User: What is the target, and where does the binder sit on it?

Expert: It is a DUF1036 domain-containing protein from Hyphomicrobiales, possibly just one domain of it. The site combines strands with neighboring loops and offers both charged and greasy side chains.

User: Here is the target sequence: MTKRFAPTVIVSFWLCATTAAEADFRMCNNTSNRVSVALAYTDGRGWLSEGWWNLRASDCETLLRGPLAAQYYYIYAMDERGGEWKGKAFMCTRDREFRIDGREDCFARGFDRTGFFEIDTGRDAKNWTVQLTDPTSTTAR

And the starting binder, a nanobody: QVQLQESGGGLVQAGGSLRLSCAASGSISGFSVITWYRQAPGKQREWVATMWDDGVTSYASSVEGRFTLSRDNAKNTVYLQMNSLKPEDTAVYYCNLWLSARNYWGQGTQVTVSS

Here is the predicted structure of the unmutated complex.
């Protein structure tokens, strides 16, 4: 009598197959320079700032995974040739990798006070991609 | 407050070498971006080279292959090794430091390359 080997079919149901590009806050570096990025936003209980993400020229990175929790996000960035993306929304930052609660009293808490620019994702957005292009100021050509 | 001091400039013959130093009064081992610029008389300031805190470097095409960045974190100093110098490298060289979002400049050091 021949013994038949029944193939073991492992059916893996992966819910994560439905995720990817639909639910993230992403940044694309549309410049020819390496950039470093800090992000600020509110998680519903208070303000948060985080840094630093380093993006090579022409690369994209996911900064926050999952559905957008807010309409407004805030970005500060700098590049390797003196370019800077900044604005008038002041947040706390520091000179190393960080995750800082609150945006008040930055100096008193030993942080820097840094101007971020605002991103309005709209009321109903589930995901967003920021395209960095021309810096808002430069120190050299 | 951080202060930067460039040194190592001088007069050198074409084909020669110099090493510039940028010494900082505080630590540069945290998040930092150190950049060299140069300015020749009558010209705009020109980007030369950049070193990131994770050791990634970038160079202007006019100096790539001839100039090399390095650093000594114990001395809070970044070095620019300049080899195969040409008369067109003649300029005042400036060191610039981004420490977080804070920006600092040195006073500059003169490099003169004679033919």

How should I read each step?

Expert: The structures and outcomes are computed, not measured, so real binding may differ. Numbering runs sequentially along each chain, without an antibody scheme. Mutations are always in the nanobody, and each step is compared with the working design, the best so far.

User: What does p.Ser58Val do?

Expert: Ser58 in CDR2 hydrogen-bonds to target Glu80. The mutation is predicted to be harmless but brings no gain, so it is not kept. Valine packs against Glu80 instead, suggesting that the hydrogen bond is dispensable.

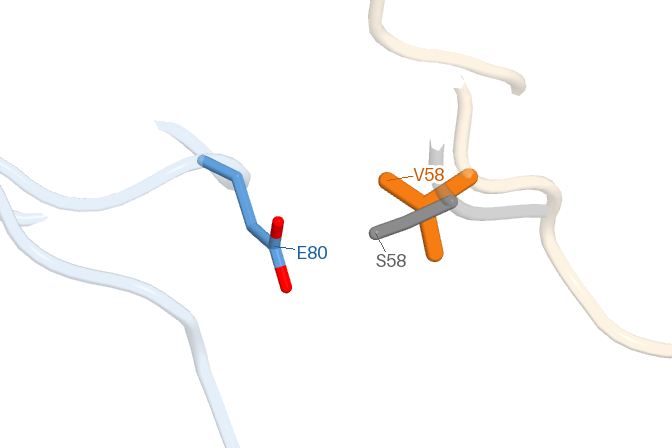
The p.Ser58Val mutation beside target Glu80, with the old side chain gray, the new one orange and target residues blue. The close-ups each come from a single predicted structure, whose polar contacts are dashed; some don't hold up in repeat predictions, and the text doesn't count them.

User: And p.Thr50Ser/p.Ser58Tyr/p.Arg102Gln?

Expert: Thr50 in CDR2 hydrogen-bonds to the backbone of target Glu80, which Ser58 also contacts, while Arg102 in CDR3 forms a salt bridge with target Asp112. The set is predicted to be very harmful, and no reliable pose emerges. Tyrosine's bulk or the lost charge could be responsible.

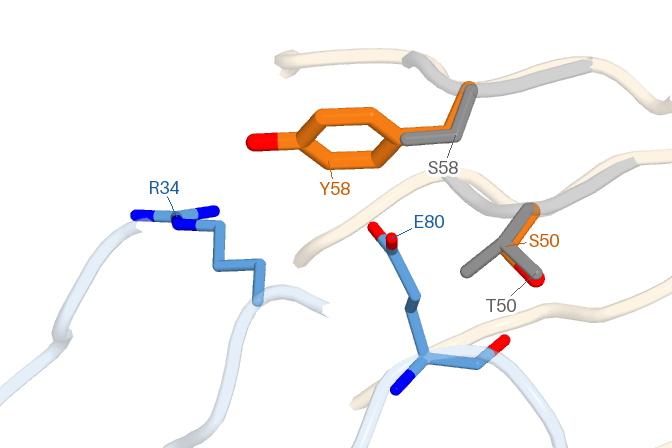
The p.Ser58Tyr/p.Thr50Ser mutations laid onto the earlier pose, near target Arg34 and Glu80.

User: What about p.Phe31Tyr/p.Thr50Arg?

Expert: Phe31 in CDR1 rests against target Ser36, Trp52, Met78 and Asp95, and Thr50 holds target Glu80. This pair badly underperforms in silico, leaving the binder's placement uncertain. An added hydroxyl may not suit that partly greasy patch, or arginine may be too large for position 50.

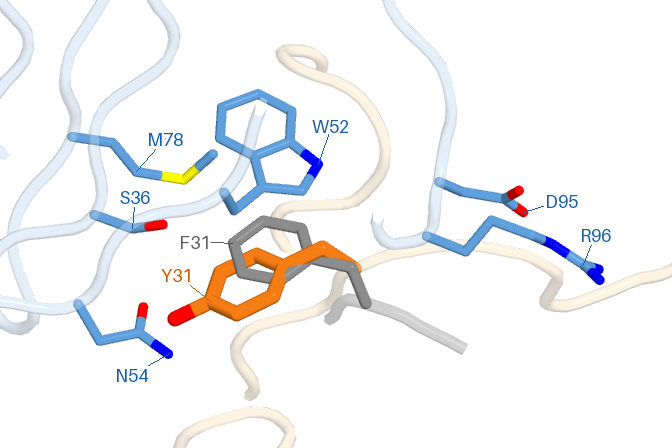
The p.Phe31Tyr mutation laid onto the earlier pose, among target Ser36, Trp52, Met78 and Asp95.

User: How does p.Ser32Met/p.Ser58Val/p.Leu99Arg fare?

Expert: Ser32 in CDR1 has no steady contact, Ser58 bonds to target Glu80, and Leu99 in CDR3 leans on target Asp95. Together the mutations are predicted to stabilize the complex, and they enter the working design. Met32 reaches target Trp52 and Asp95, Arg99 forms a salt bridge with Asp95, and binder Val33 now meets target Met78. Since Val58 alone is neutral, the added packing, the charge pairing or both probably account for the gain.

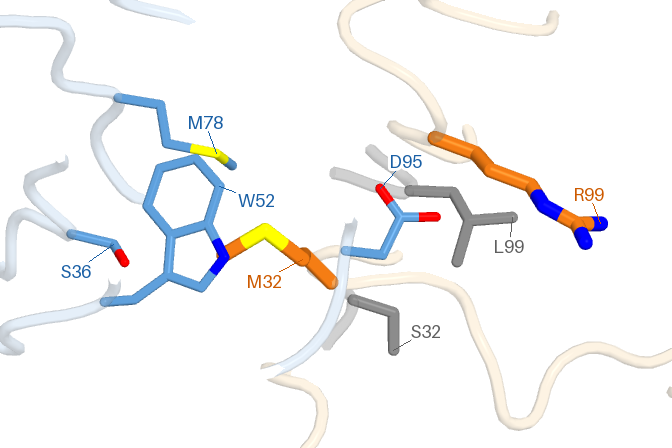
The p.Ser32Met/p.Leu99Arg mutations with target Trp52, Met78 and Asp95.

User: What happens with p.Val33Leu/p.Ser100Arg?

Expert: Val33 in CDR1 touches target Met78, and Ser100 in CDR3 hydrogen-bonds to target Asp112. The pair is predicted to diminish binding and is dropped. Leu33 still meets Met78, but Arg100 lies against target Asp95 without a salt bridge. Losing serine's close fit may be the cost, though leucine could contribute.

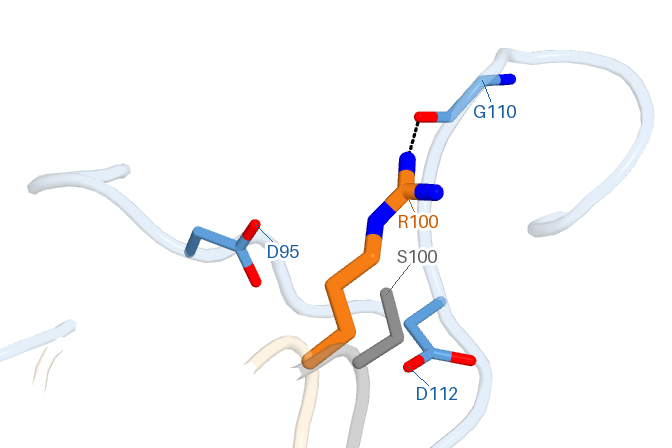
The p.Ser100Arg mutation near target Asp95 and Asp112.

User: And p.Trp52Tyr/p.Asp53Arg in CDR2?

Expert: Binder Trp52 covers target Arg34, Ser36, Asp79 and Glu80, hydrogen-bonding to the last, while Asp53 has no stable partner. A large destabilization of the complex is predicted, with no dependable pose. Tyrosine may not replace the broad indole ring, and the new arginine may repel target Arg34.

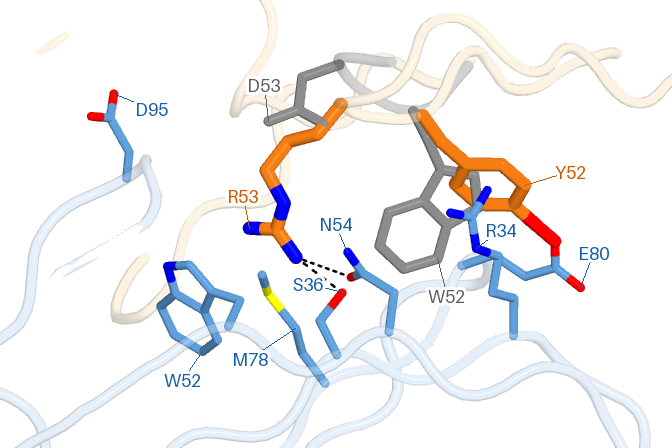
The p.Trp52Tyr/p.Asp53Arg mutations near target Arg34, Ser36 and Glu80.

User: What does p.Asn103Gln do?

Expert: Asn103 in CDR3 only grazes target Glu84 and Thr139. The mutation outperforms the working design in silico and is carried forward. Gln103 hydrogen-bonds to Thr139, probably because one extra methylene brings the amide within reach. Binder Trp98 also trades contact with target Tyr76 for Glu84.

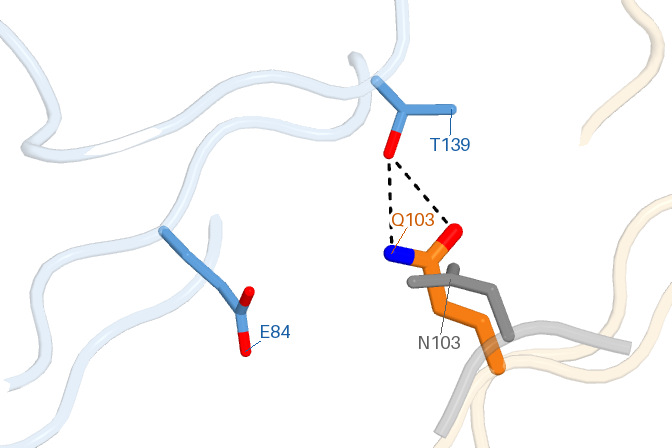
The p.Asn103Gln mutation with target Glu84 and Thr139.

User: How about p.Ser29Lys/p.Asp54Trp/p.Arg102Trp?

Expert: Ser29 in CDR1 brushes target Arg96. Asp54 in CDR2 forms a salt bridge with target Arg34, as Arg102 does with target Asp112. The combination is predicted to sharply diminish binding and yields no trustworthy pose. It swaps both charged partners for bulky rings and puts a positive charge near Arg96, any of which might hurt.

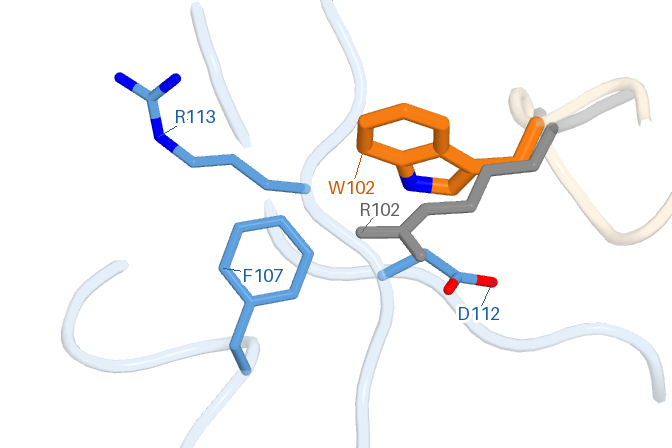
The p.Arg102Trp mutation near target Phe107, Asp112 and Arg113.

User: And p.Ser29Asn/p.Gly30Thr?

Expert: Both CDR1 residues skim target Arg96, and Gly30 also skims target Asp95. The pair is predicted to be harmless, and the working design stands. Asn29 finds no steady partner, while Thr30 hydrogen-bonds to Asp95. That may be offset by framework Arg45 losing its backbone bond to target Arg141.

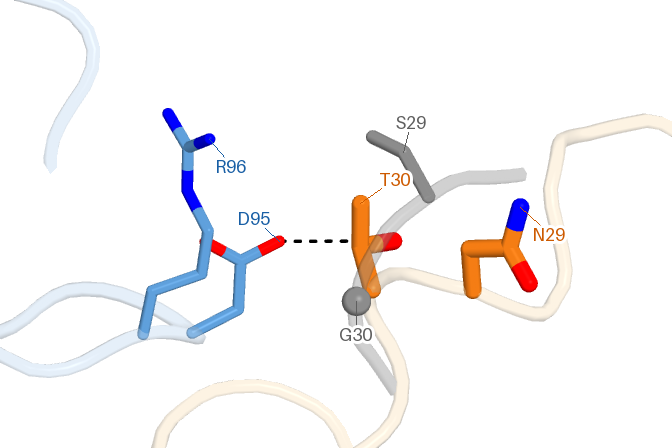
The p.Gly30Thr/p.Ser29Asn mutations beside target Asp95 and Arg96.

User: What comes of p.Trp98Glu?

Expert: Trp98 in CDR3 lies against target Met78, Gly82 and Glu84. The mutation is predicted to be severely harmful, with no convincing pose. A likely cause is a negative charge placed beside Glu84 and against greasy Met78.

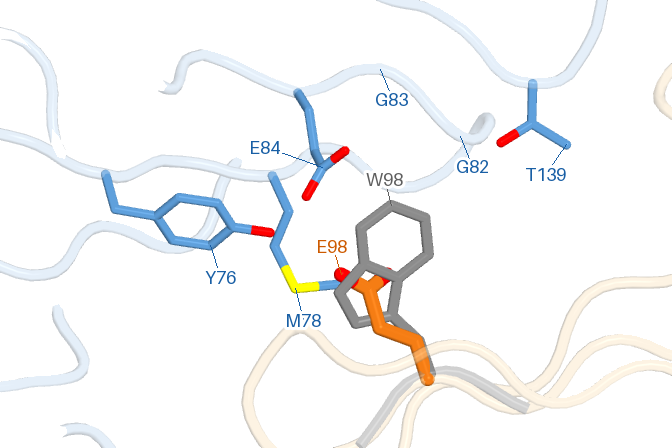
The p.Trp98Glu mutation laid onto the earlier pose, near target Met78, Gly82 and Glu84.

User: What about p.Thr50Ser alone?

Expert: Thr50 packs against target Glu80 and bonds to its backbone. Binding is predicted to stay about level, so threonine remains. Serine keeps both contacts, suggesting that the methyl group matters little and that the other mutations drive the earlier loss with p.Thr50Ser/p.Ser58Tyr/p.Arg102Gln.

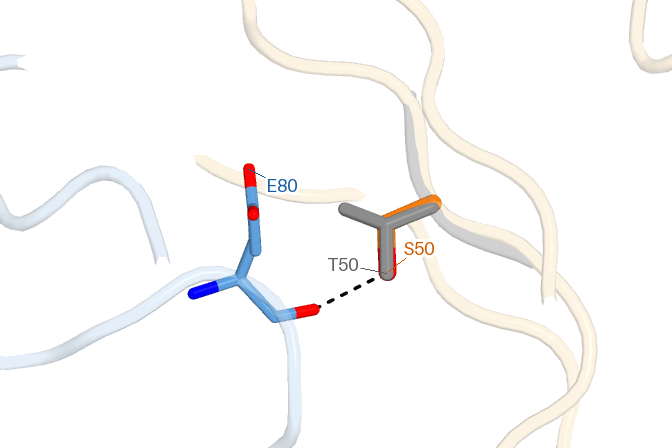
The p.Thr50Ser mutation beside target Glu80.

User: And p.Asp54Tyr/p.Ala101Pro?

Expert: Asp54 pairs with target Arg34, and Ala101 in CDR3 touches target Tyr76 and Thr114. In silico, this step neither outperforms nor underperforms, and it is not kept. Tyr54 packs against target Asn54, Pro101 meets target Arg113, and binder Arg99 gains a salt bridge with target Asp112. These contacts may make up for the ones surrendered.

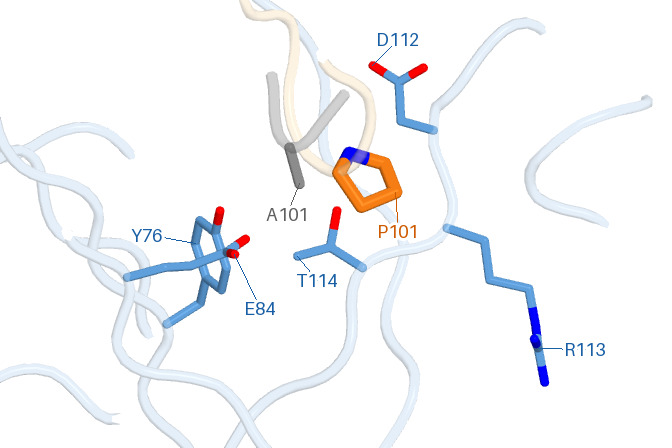
The p.Ala101Pro mutation among target Tyr76, Arg113 and Thr114.

User: What does p.Val56Thr change?

Expert: Val56 in CDR2 makes only glancing contact with target Arg34. The swap is predicted to be harmless, without earning a place. Threonine is similar in shape and just as distant, so its hydroxyl apparently finds little to do.

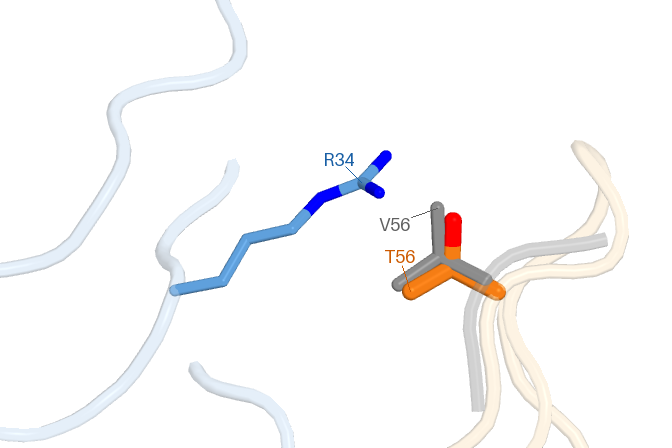
The p.Val56Thr mutation near target Arg34.

User: How does p.Gly30Arg/p.Val58Leu/p.Arg102Lys fare?

Expert: Gly30 sits at the edge of target Asp95 and Arg96, Val58 rests on target Glu80, and Arg102 pairs with target Asp112. The set is predicted to strongly destabilize the complex. Arg30 forms a salt bridge with Asp95 but comes close to the like charge of Arg96. Leu58 still meets Glu80, Lys102 hardly reaches Asp112, and framework Arg45 and Trp47 lose contacts. Repulsion and the lost bridge are plausible causes, though neither is isolated.

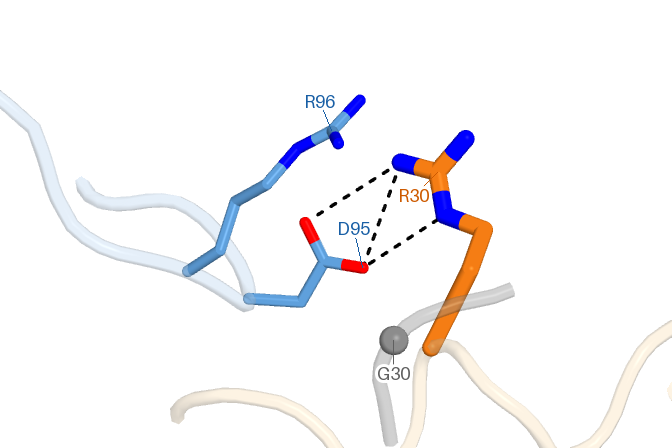
The p.Gly30Arg mutation beside target Asp95 and Arg96.

User: And p.Gly30His/p.Trp98Gln?

Expert: Gly30 scarcely engages target Asp95 and Arg96, while Trp98 covers target Met78, Gly82 and Glu84. The pair is predicted to boost binding and joins the working design. His30 hydrogen-bonds to both Asp95 and Arg96, as suits a ring that can donate and accept. Gln98 retains only Met78, and binder Ser100 loses its bond to target Asp112. Neither mutation can claim the credit alone, but tolerance of glutamine suggests that glutamate's problem at 98 is its charge.

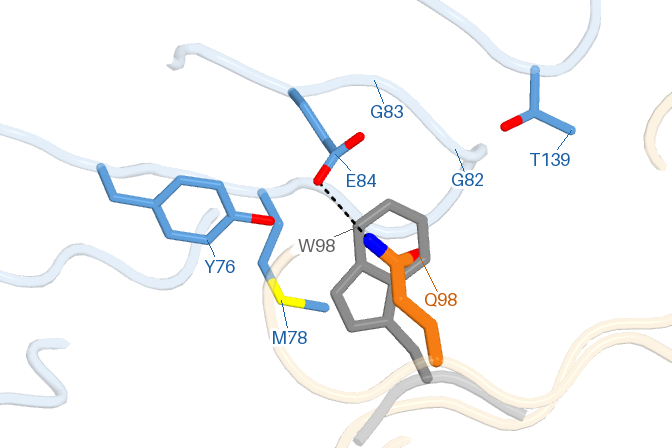
The p.Trp98Gln mutation among target Tyr76, Met78 and Glu84.

User: What happens with p.Asp54Ser?

Expert: Asp54 forms its salt bridge with target Arg34. The mutation underperforms by a wide margin in silico, and no reliable pose remains. Serine probably gives up the bridge with nothing in return, whereas the earlier tyrosine, alongside Pro101, comes with new packing.

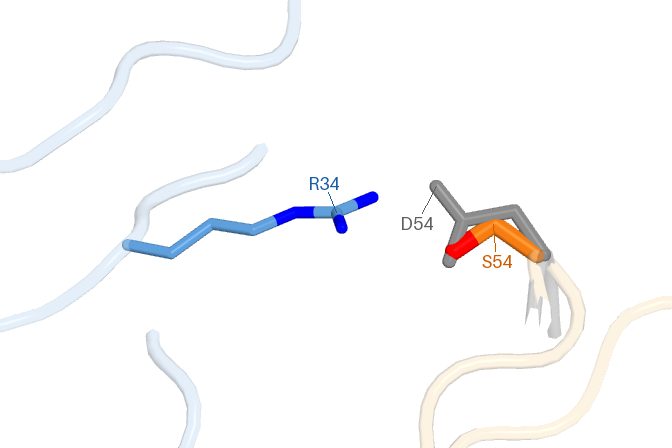
The p.Asp54Ser mutation laid onto the earlier pose, near target Arg34.

User: And p.Asp53Glu?

Expert: Asp53 lightly touches target Asp95. The change is predicted to be harmless but no help, so aspartate stays. Glu53 has no steady contact, consistent with a peripheral position.

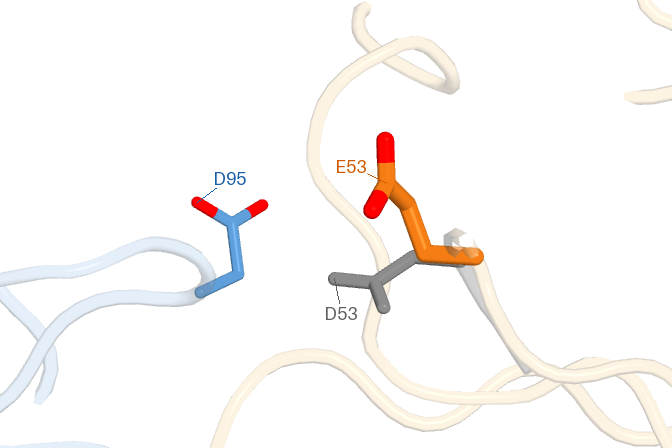
The p.Asp53Glu mutation near target Asp95.

User: Which design is best overall?

Expert: The one carrying p.Gly30His/p.Ser32Met/p.Ser58Val/p.Trp98Gln/p.Leu99Arg/p.Asn103Gln. It far outperforms the start in silico, and its interface is predicted with confidence.

Its sequence is: QVQLQESGGGLVQAGGSLRLSCAASGSISHFMVITWYRQAPGKQREWVATMWDDGVTVYASSVEGRFTLSRDNAKNTVYLQMNSLKPEDTAVYYCNLQRSARQYWGQGTQVTVSS

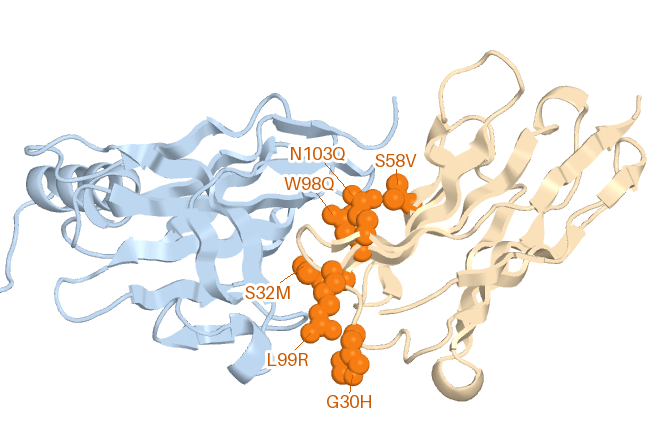
The final complex, with the target pale blue, the binder pale orange and side chains that differ from the start as orange spheres.

User: So what does this target want from a binder?

Expert: In CDR1, the predictions favor greasy side chains, Met32 and Val33, against target Met78, with Met32 also reaching target Trp52. Beside them, His30 bonds to both target Asp95 and Arg96.

In CDR2, they favor a small hydroxyl residue at 50 and tryptophan at 52 around target Glu80, with Asp54 facing target Arg34. Positions 56 and 58 tolerate modest swaps, as does 53.

In CDR3, they favor an uncharged residue at 98 over target Met78 and arginine at 99 by target Asp95 and Asp112. Small Ser100 and Ala101 fit against target Tyr76, while Gln103 reaches target Thr139, which the framework also holds.

They argue against a negative charge at 98 and against losing the Asp54 salt bridge without compensation. More tentatively, because these mutations come only in groups, they disfavor arginine at 30, 50, 53 or 100, and replacing binder Phe31, Trp52 or Arg102.